A binder for 6-pyruvoyl tetrahydropterin synthase from Halobacteria faces a chemically mixed surface, where acidic and basic side chains lie among hydrophobic ones across strands, loops and helices. Burying the hydrophobic groups pays only if the polar groups covered with them find partners to replace water.

The target sequence is: MRRGPPSPSSRGAPDPVGCRRTRATEADAARDAVSGGRRSRRRRGGSRGGHAFDRSVRGEPVYTVRVSRRFIAQHFLTVPDPGPEGELHSHRFEVDVAVAGPELNEHDYLVDIDELAGRVDELVDEYADATLNDRPRFEGYNPSVERFARVFCERLLEGIGTDGIETATVTMWEDEAAAASYETAVGE

The starting design, a 68-residue minibinder, is: FPPPTPEELFLSAFRRIRRYIREYRRLLAEGMSEEEAREWATTRIERLLRGLPGPVAERAYREAVRAA

Backbone model:
Amino acid sequence: MRRGPPSPSSRGAPDPVGCRRTRATEADAARDAVSGGRRSRRRRGGSRGGHAFDRSVRGEPVYTVRVSRRFIAQHFLTVPDPGPEGELHSHRFEVDVAVAGPELNEHDYLVDIDELAGRVDELVDEYADATLNDRPRFEGYNPSVERFARVFCERLLEGIGTDGIETATVTMWEDEAAAASYETAVGE
Amino acid sequence: FPPPTPEELFLSAFRRIRRYIREYRRLLAEGMSEEEAREWATTRIERLLRGLPGPVAERAYREAVRAA
């Protein structure tokens, strides 16, 4: 009986048919597309600046709203010679989401925190109890904590209104001691 | 925060298997063939169970199928 590590195809093999994606998976991704119209907002500048550095240098205020959640999910790493991480295993993840921007709206909010938290809950519901390797955004990728943080951030931004938000950061903890963050500029 | 306990792993697996069963039914309603929908669900359920201690996996599968 073969109880060893995953088949060799998960190690060095290219992803020849993994990009086929099931029809349902493609439909789900399409339904997550953000419907907000892209407006020409030249004020935001490029993503190279990193909001915290630019604002710190200029001494301008920044508001930040944070939402955090914990959930259990599984993954295995697909790098060559992965050691124990190459076997499917579970983590209790904590996702910390932060969105930041320089101005409050007329109600003194940076963002509708219920909308933000609701979007985070939708994503947590999708990934909780799942095997990350099987999810569409991880096909062909090593589902590292870094990749998870990026995927979570990208999908977060697809599902919320981003007016007034200049940056988003997702920090993904895989245990008490280890995390990765993905930070990106929001908008154009 | 500490690693998940066996009971937490059971509940986690139970909830996910139930979601796969619901999605299987949804795929059928959207026009996917019975064979294709079943393959979709069983592939995912089998992978999930392989990542669990044997007794947890057996209990989670049994309980989730019974509740369906």

Every structure and outcome here is computed, and none comes from a binding measurement. Each mutant alters the binder and is compared with the working design, the best so far. At first this is the starting design, which has no reliably modelled position on the target.

It would seem that leucine in place of Arg16, with proline in place of Gly54, leaves predicted affinity about where it was. These positions lie in the binder's first and third helices. Neither design docks convincingly, so there are no contacts to interpret, and the starting design stays.

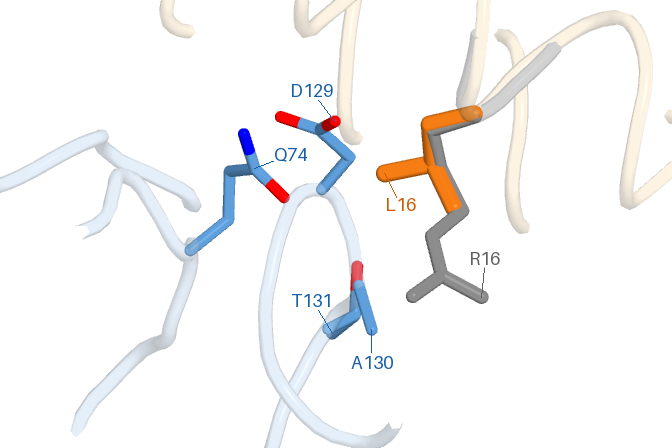
Leucine in place of Arg16 near target Gln74, Asp129, Ala130 and Thr131, with the old side chain gray, the new one orange and target residues blue. Dashes in these pictures mark polar contacts in a single prediction; the discussion ignores those that don't recur across predictions.

Once isoleucine stands in place of Pro4 and leucine in place of Arg16, the binder is predicted to grip more tightly. A defined pose appears. Ile4, in the opening loop, rests on the target's strand residues Ile72, Ser90, His91 and Arg92, while Leu16 lies against target Asp129 and Ala130. Since Leu16 brought no gain alongside Pro54, a branched hydrophobic anchor at position 4 is the likelier cause, though the two may cooperate. Both enter the working design.

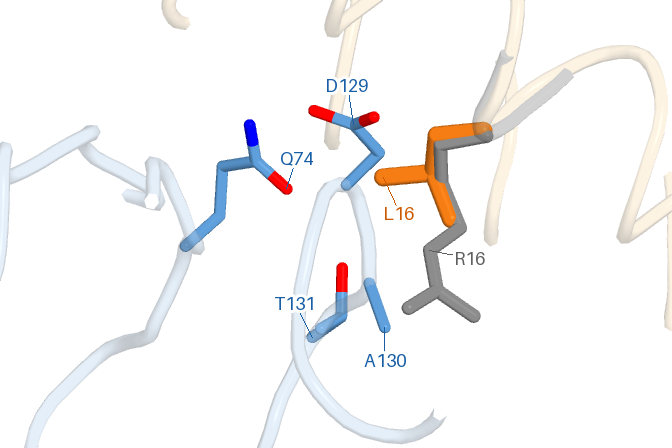
Leucine in place of Arg16, with target Gln74, Asp129, Ala130 and Thr131.

For asparagine in place of Tyr20 and phenylalanine in place of Glu39, the computed effect on binding is unfavorable. Tyr20, on the first helix, hydrogen-bonds to target Thr131 and Asp134, whereas Glu39, on the second, has no lasting contact. The mutant has no dependable pose and is dropped. Asparagine is plausibly too short to reach the tyrosine's partners, although Phe39 may share the blame.

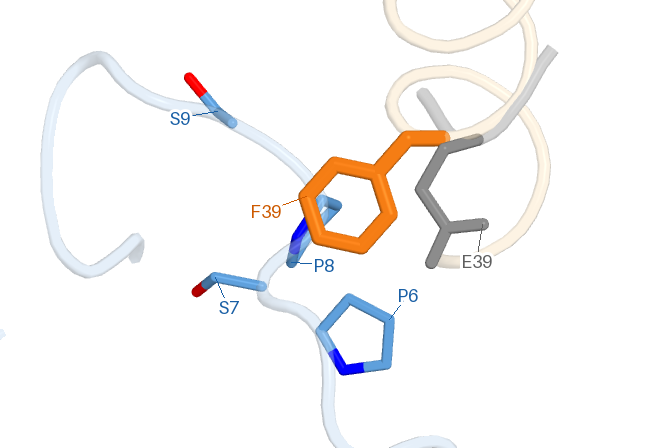
Phenylalanine in place of Glu39, overlaid on the earlier pose near target Pro6, Ser7, Pro8 and Ser9.

Threonine in place of Ile4, with glutamine in place of Met32, would seem to leave predicted affinity far lower. The pose becomes uncertain, and neither change is kept. Met32 sits in a loop with no stable target contact, so suspicion falls on position 4. Threonine is branched like isoleucine but smaller and more polar, and probably covers the patch around target Ile72 poorly.

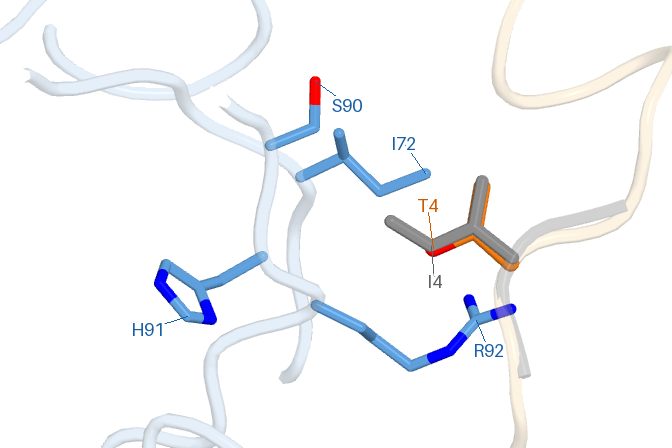
Threonine in place of Ile4, overlaid on the earlier pose with target Ile72, Ser90, His91 and Arg92.

With valine in place of Leu9 and glycine in place of Arg19, the binder is expected to hold on much more loosely. Leu9 only grazes target Ser90, but Arg19 hydrogen-bonds to the backbone of target Asp125, Glu126 and Ala128, despite the nearby positive charge of target Arg135. Glycine cannot replace those side-chain bonds, and both new residues are poorer helix formers. Either effect could explain why no clear pose survives. The mutant is set aside.

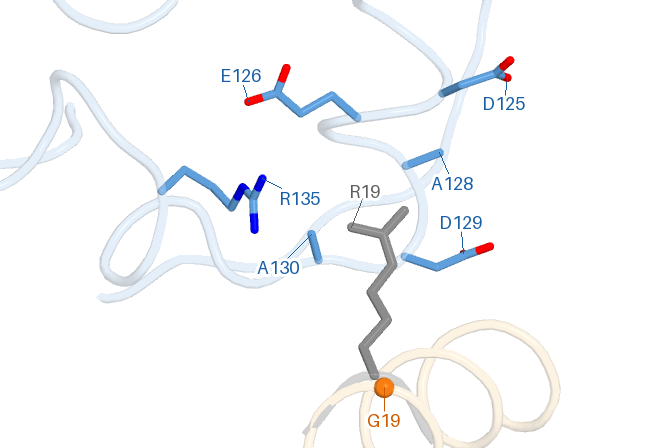
Glycine in place of Arg19, overlaid on the earlier pose with target Asp125, Glu126, Ala128, Asp129, Ala130 and Arg135.

Methionine in place of Pro3 and tryptophan in place of Leu48 together receive an unfavorable binding prediction. Pro3 makes a backbone hydrogen bond to target Arg92, and Leu48, on the second helix, leans on target Leu88. The mutant cannot be placed with confidence. Losing proline may loosen the opening loop, or the large indole may crowd the contact with Leu88. Neither is retained.

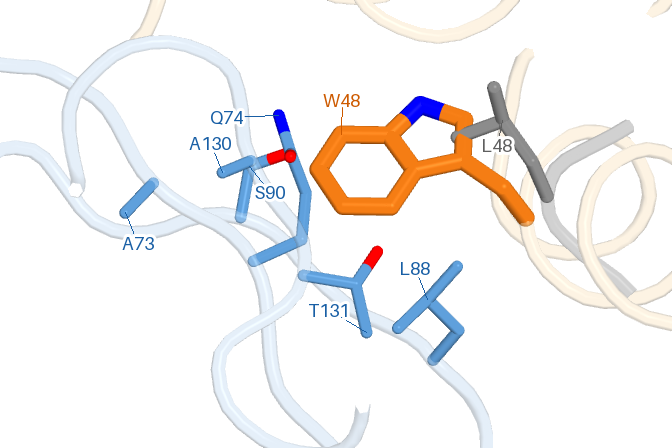
Tryptophan in place of Leu48, overlaid on the earlier pose near target Gln74, Leu88 and Ser90.

It would seem that asparagine in place of Ala13, with glutamate in place of Arg26, leaves predicted affinity far higher. Both are on the first helix, and neither old residue has a persistent contact. Asn13 now hydrogen-bonds to target Ser90, as a methyl group cannot, while Glu26 stays unengaged. The pose shifts: binder Leu16 reaches target Gln74, binder Glu23 forms a salt bridge with target Arg135, and binder Arg19 loses its bonds to target Asp125 and Glu126. The new hydrogen bond is an appealing explanation, but the charge reversal may also help. Both changes are carried forward.

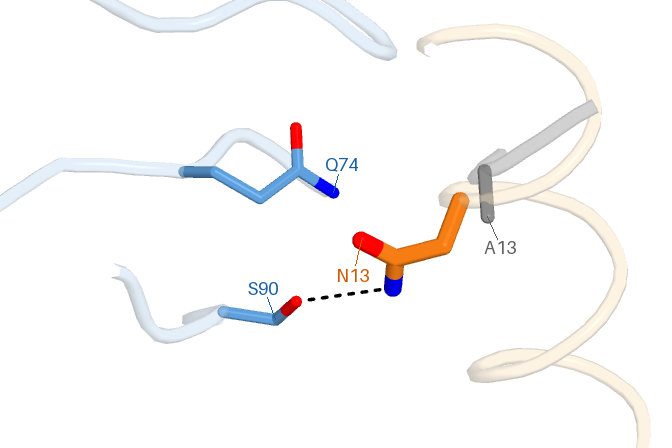
Asparagine in place of Ala13, with target Gln74 and Ser90.

Once asparagine is in place of Phe1 and valine in place of Leu48, the modelled grip is much tighter. Phe1 spreads over target Arg70, Arg92, Phe93, Glu94 and the stretch from Trp173 to Glu176. Asn1 touches less, but hydrogen-bonds to the backbone of target Arg92 and Asp175, which may suit this highly charged area better than a phenyl ring does. Val48 keeps the contact with target Leu88, and a shift in pose brings binder Pro2 against target Arg70. The credit cannot be divided, and both changes join the working design.

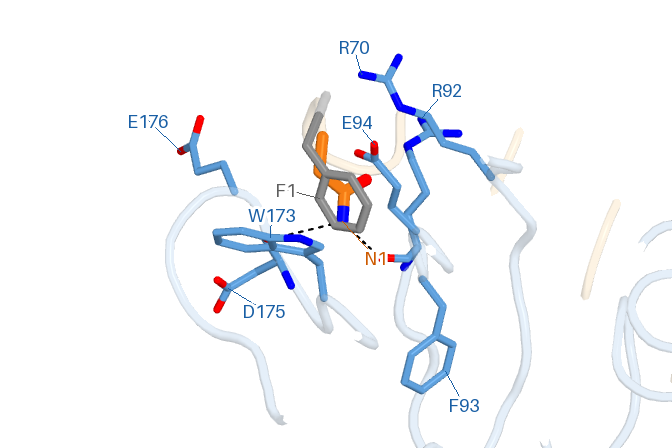
Asparagine in place of Phe1, with target Arg70, Arg92, Trp173 and Asp175 among the residues drawn.

The computed call on glutamate in place of Arg22 and isoleucine in place of Arg25 is neutral. These first-helix positions have no regular contact with the target before or after, which probably explains the tolerance even as the pose shifts. The working design is unchanged.

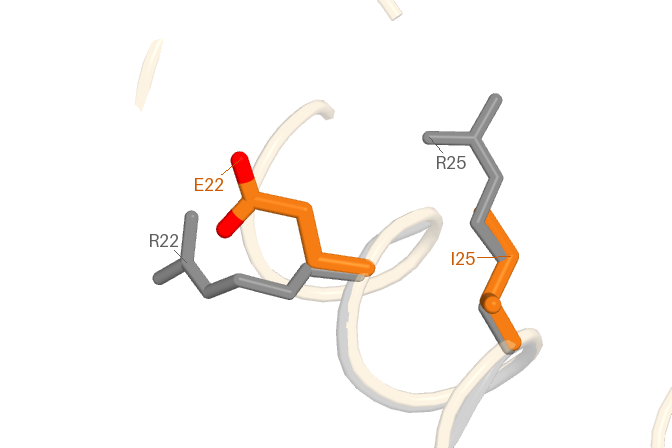
Glutamate in place of Arg22 and isoleucine in place of Arg25, with no target residue near enough to draw.

Glutamine in place of Glu26, with histidine in place of Leu49, appears to leave predicted affinity roughly as it was. In a shifted pose, Gln26 brushes target Met1 and Arg3, while His49, on the second helix, gives up the leucine's contact with target Pro8. These contacts may be minor, or may offset each other. Neither change is adopted.

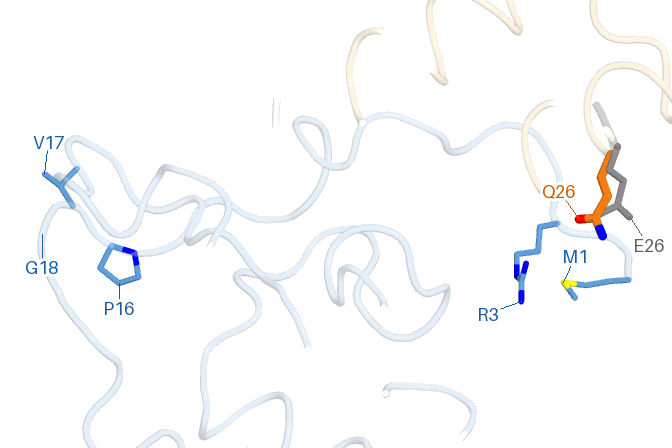
Glutamine in place of Glu26, near target Met1, Arg3 and Pro16.

With valine in place of Arg47 and tyrosine in place of Ala68, the binder is predicted to grip far more loosely. Arg47 extends from the second helix across target Phe76 and Leu88, but the shorter valine reaches only Leu88, and the pose moves. Position 68, the binder's C-terminus, is unengaged in both designs. Lost cover on the phenyl ring is thus the readier explanation, and the mutant is discarded.

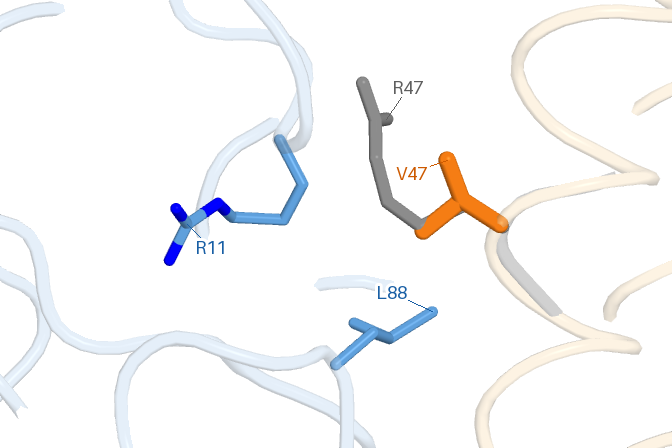
Valine in place of Arg47, with target Arg11 and Leu88.

Glutamine in place of Met32 and tryptophan in place of Val65 are judged neutral for predicted binding. Gln32 makes no contact, and its tolerance here strengthens the case against Thr4 earlier. On the third helix, Trp65 meets target Pro5, where valine had no partner, and a shift sets binder Thr42 against target Pro6. The target's N-terminal stretch may be too flexible to reward such packing. The working design stands.

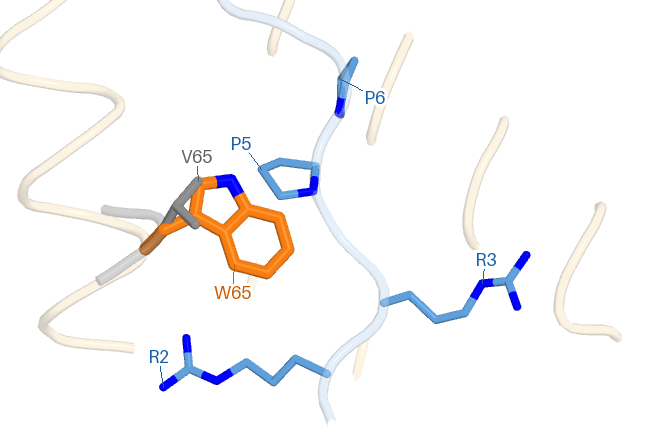
Tryptophan in place of Val65, with target Arg2, Arg3, Pro5 and Pro6.

It would seem that phenylalanine in place of Leu27, with glycine in place of Ala68, leaves modelled affinity about the same. The pose shifts, and Phe27 on the first helix just skims target Arg2, probably too lightly to matter. Leu27 had no settled contact, and position 68 still has none. The changes are not kept.

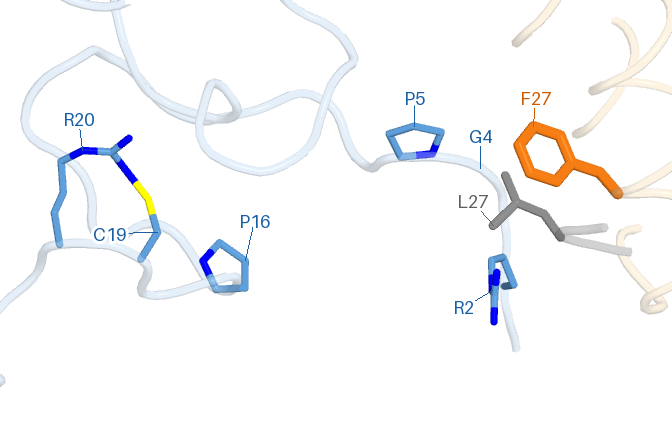
Phenylalanine in place of Leu27, near target Arg2, Pro5 and Pro16.

Once phenylalanine is in place of Tyr24 and threonine in place of Val65, the binder is expected to grip about as tightly as the working design. The pose adjusts and the first helix loses Tyr24's contact with target Ala13, while position 65 remains free. That contact looks dispensable, but with no gain the mutant is passed over.

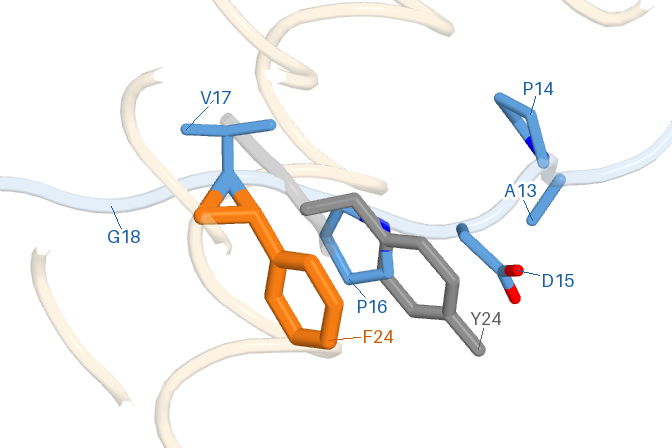
Phenylalanine in place of Tyr24, near target Ala13, Pro14 and Asp15.

For arginine in place of Glu46 and aspartate in place of Ala68, the binding prediction is neutral. Glu46, on the second helix, lies against target Pro8, whereas neither new residue engages the target in the shifted pose. Again a contact with the target's N-terminal stretch seems to count for little. The working design stays.

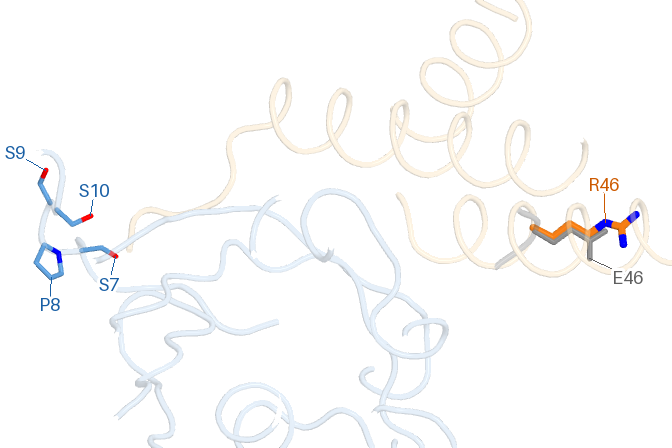
Arginine in place of Glu46, with target Ser7, Pro8, Ser9 and Ser10.

Tryptophan in place of Glu8, with methionine in place of Arg25, would seem to leave predicted affinity much lower. Glu8, early in the first helix, packs against target Ile72 and forms a salt bridge with target Arg92. Tryptophan adds bulk and removes the charge, and no trustworthy pose remains. Position 25 has no firm contact and has already tolerated isoleucine, so the loss of Glu8 is the probable cause. Both changes are dropped.

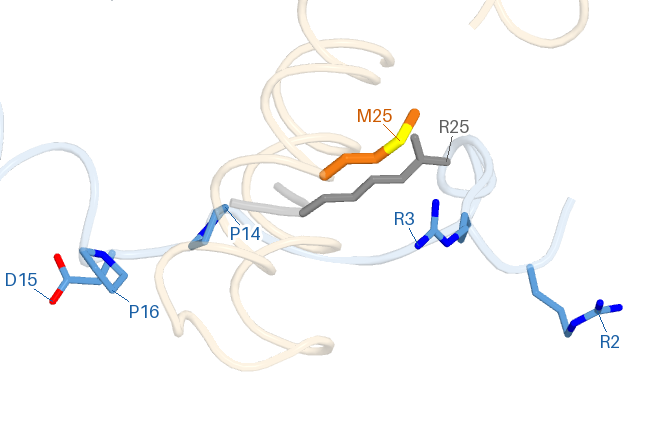
Methionine in place of Arg25, near target Arg2, Arg3, Pro14, Asp15 and Pro16.

With proline in place of Arg19 and phenylalanine in place of Tyr20, the predicted grip is far looser. In the working design, Arg19 hydrogen-bonds to the backbone of target Ala128 and Asp129 and rests on Ala130, while Tyr20 bonds to target Thr131 and Asp134. Neither new side chain can do this, and proline tends to break a helix. The binder docks differently, with Pro19 on the patch Ile4 had occupied and Phe20 on target Ile72. The mutant is not kept.

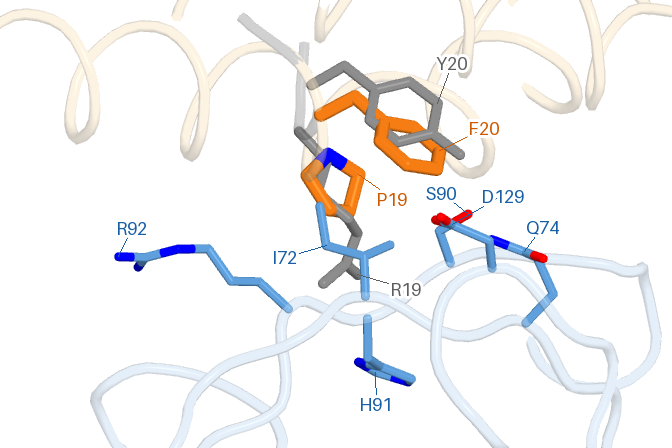
Proline in place of Arg19 and phenylalanine in place of Tyr20, with target Ile72, Gln74, Ser90, His91, Arg92 and Asp129.

The best design overall carries Asn1, Ile4, Asn13, Leu16, Glu26 and Val48. It has a confidently modelled interface and is predicted to bind far better than the start.

Its sequence is: NPPITPEELFLSNFRLIRRYIREYRELLAEGMSEEEAREWATTRIERVLRGLPGPVAERAYREAVRAA

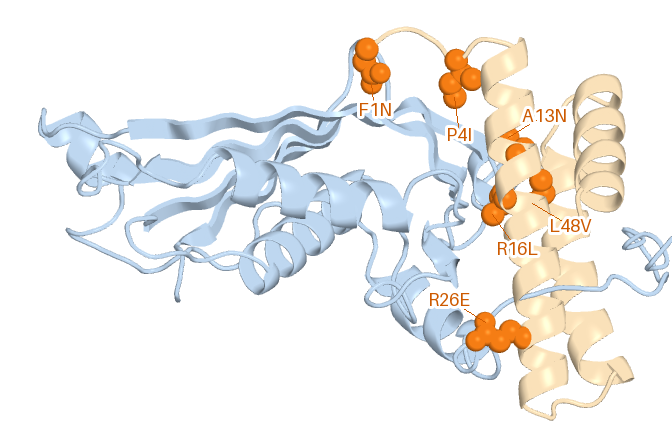
The final complex, with the target pale blue, the binder pale orange and side chains that differ from the start as orange spheres.

On the target's strands, the predictions favor a branched hydrophobic residue at binder position 4 over Ile72, an acid at 8 facing Arg92, and small hydrogen-bonding amides at 1 and 13. Binder Pro2 and Pro3 add backbone bonds to target Arg92.

Along the target's stretch from Ala128 to Asp134, they favor leucine at binder position 16 and long hydrogen-bonding side chains, Arg19 and Tyr20. At target Phe76 and Leu88, they favor the reach of binder Arg47 beside a modest aliphatic residue at 48. Binder Arg15, Arg44 and Arg50 form salt bridges with target Asp129, Asp134 and Glu87 respectively, though no mutant tests them.

Because changes come in pairs, each preference is an inference. The predictions argue against a small polar residue at binder position 4, tryptophan at 8 or 48, shortening Arg47, and stripping the hydrogen-bonding groups from 19 and 20. They give no sign that extra packing on the target's N-terminal stretch is worth pursuing.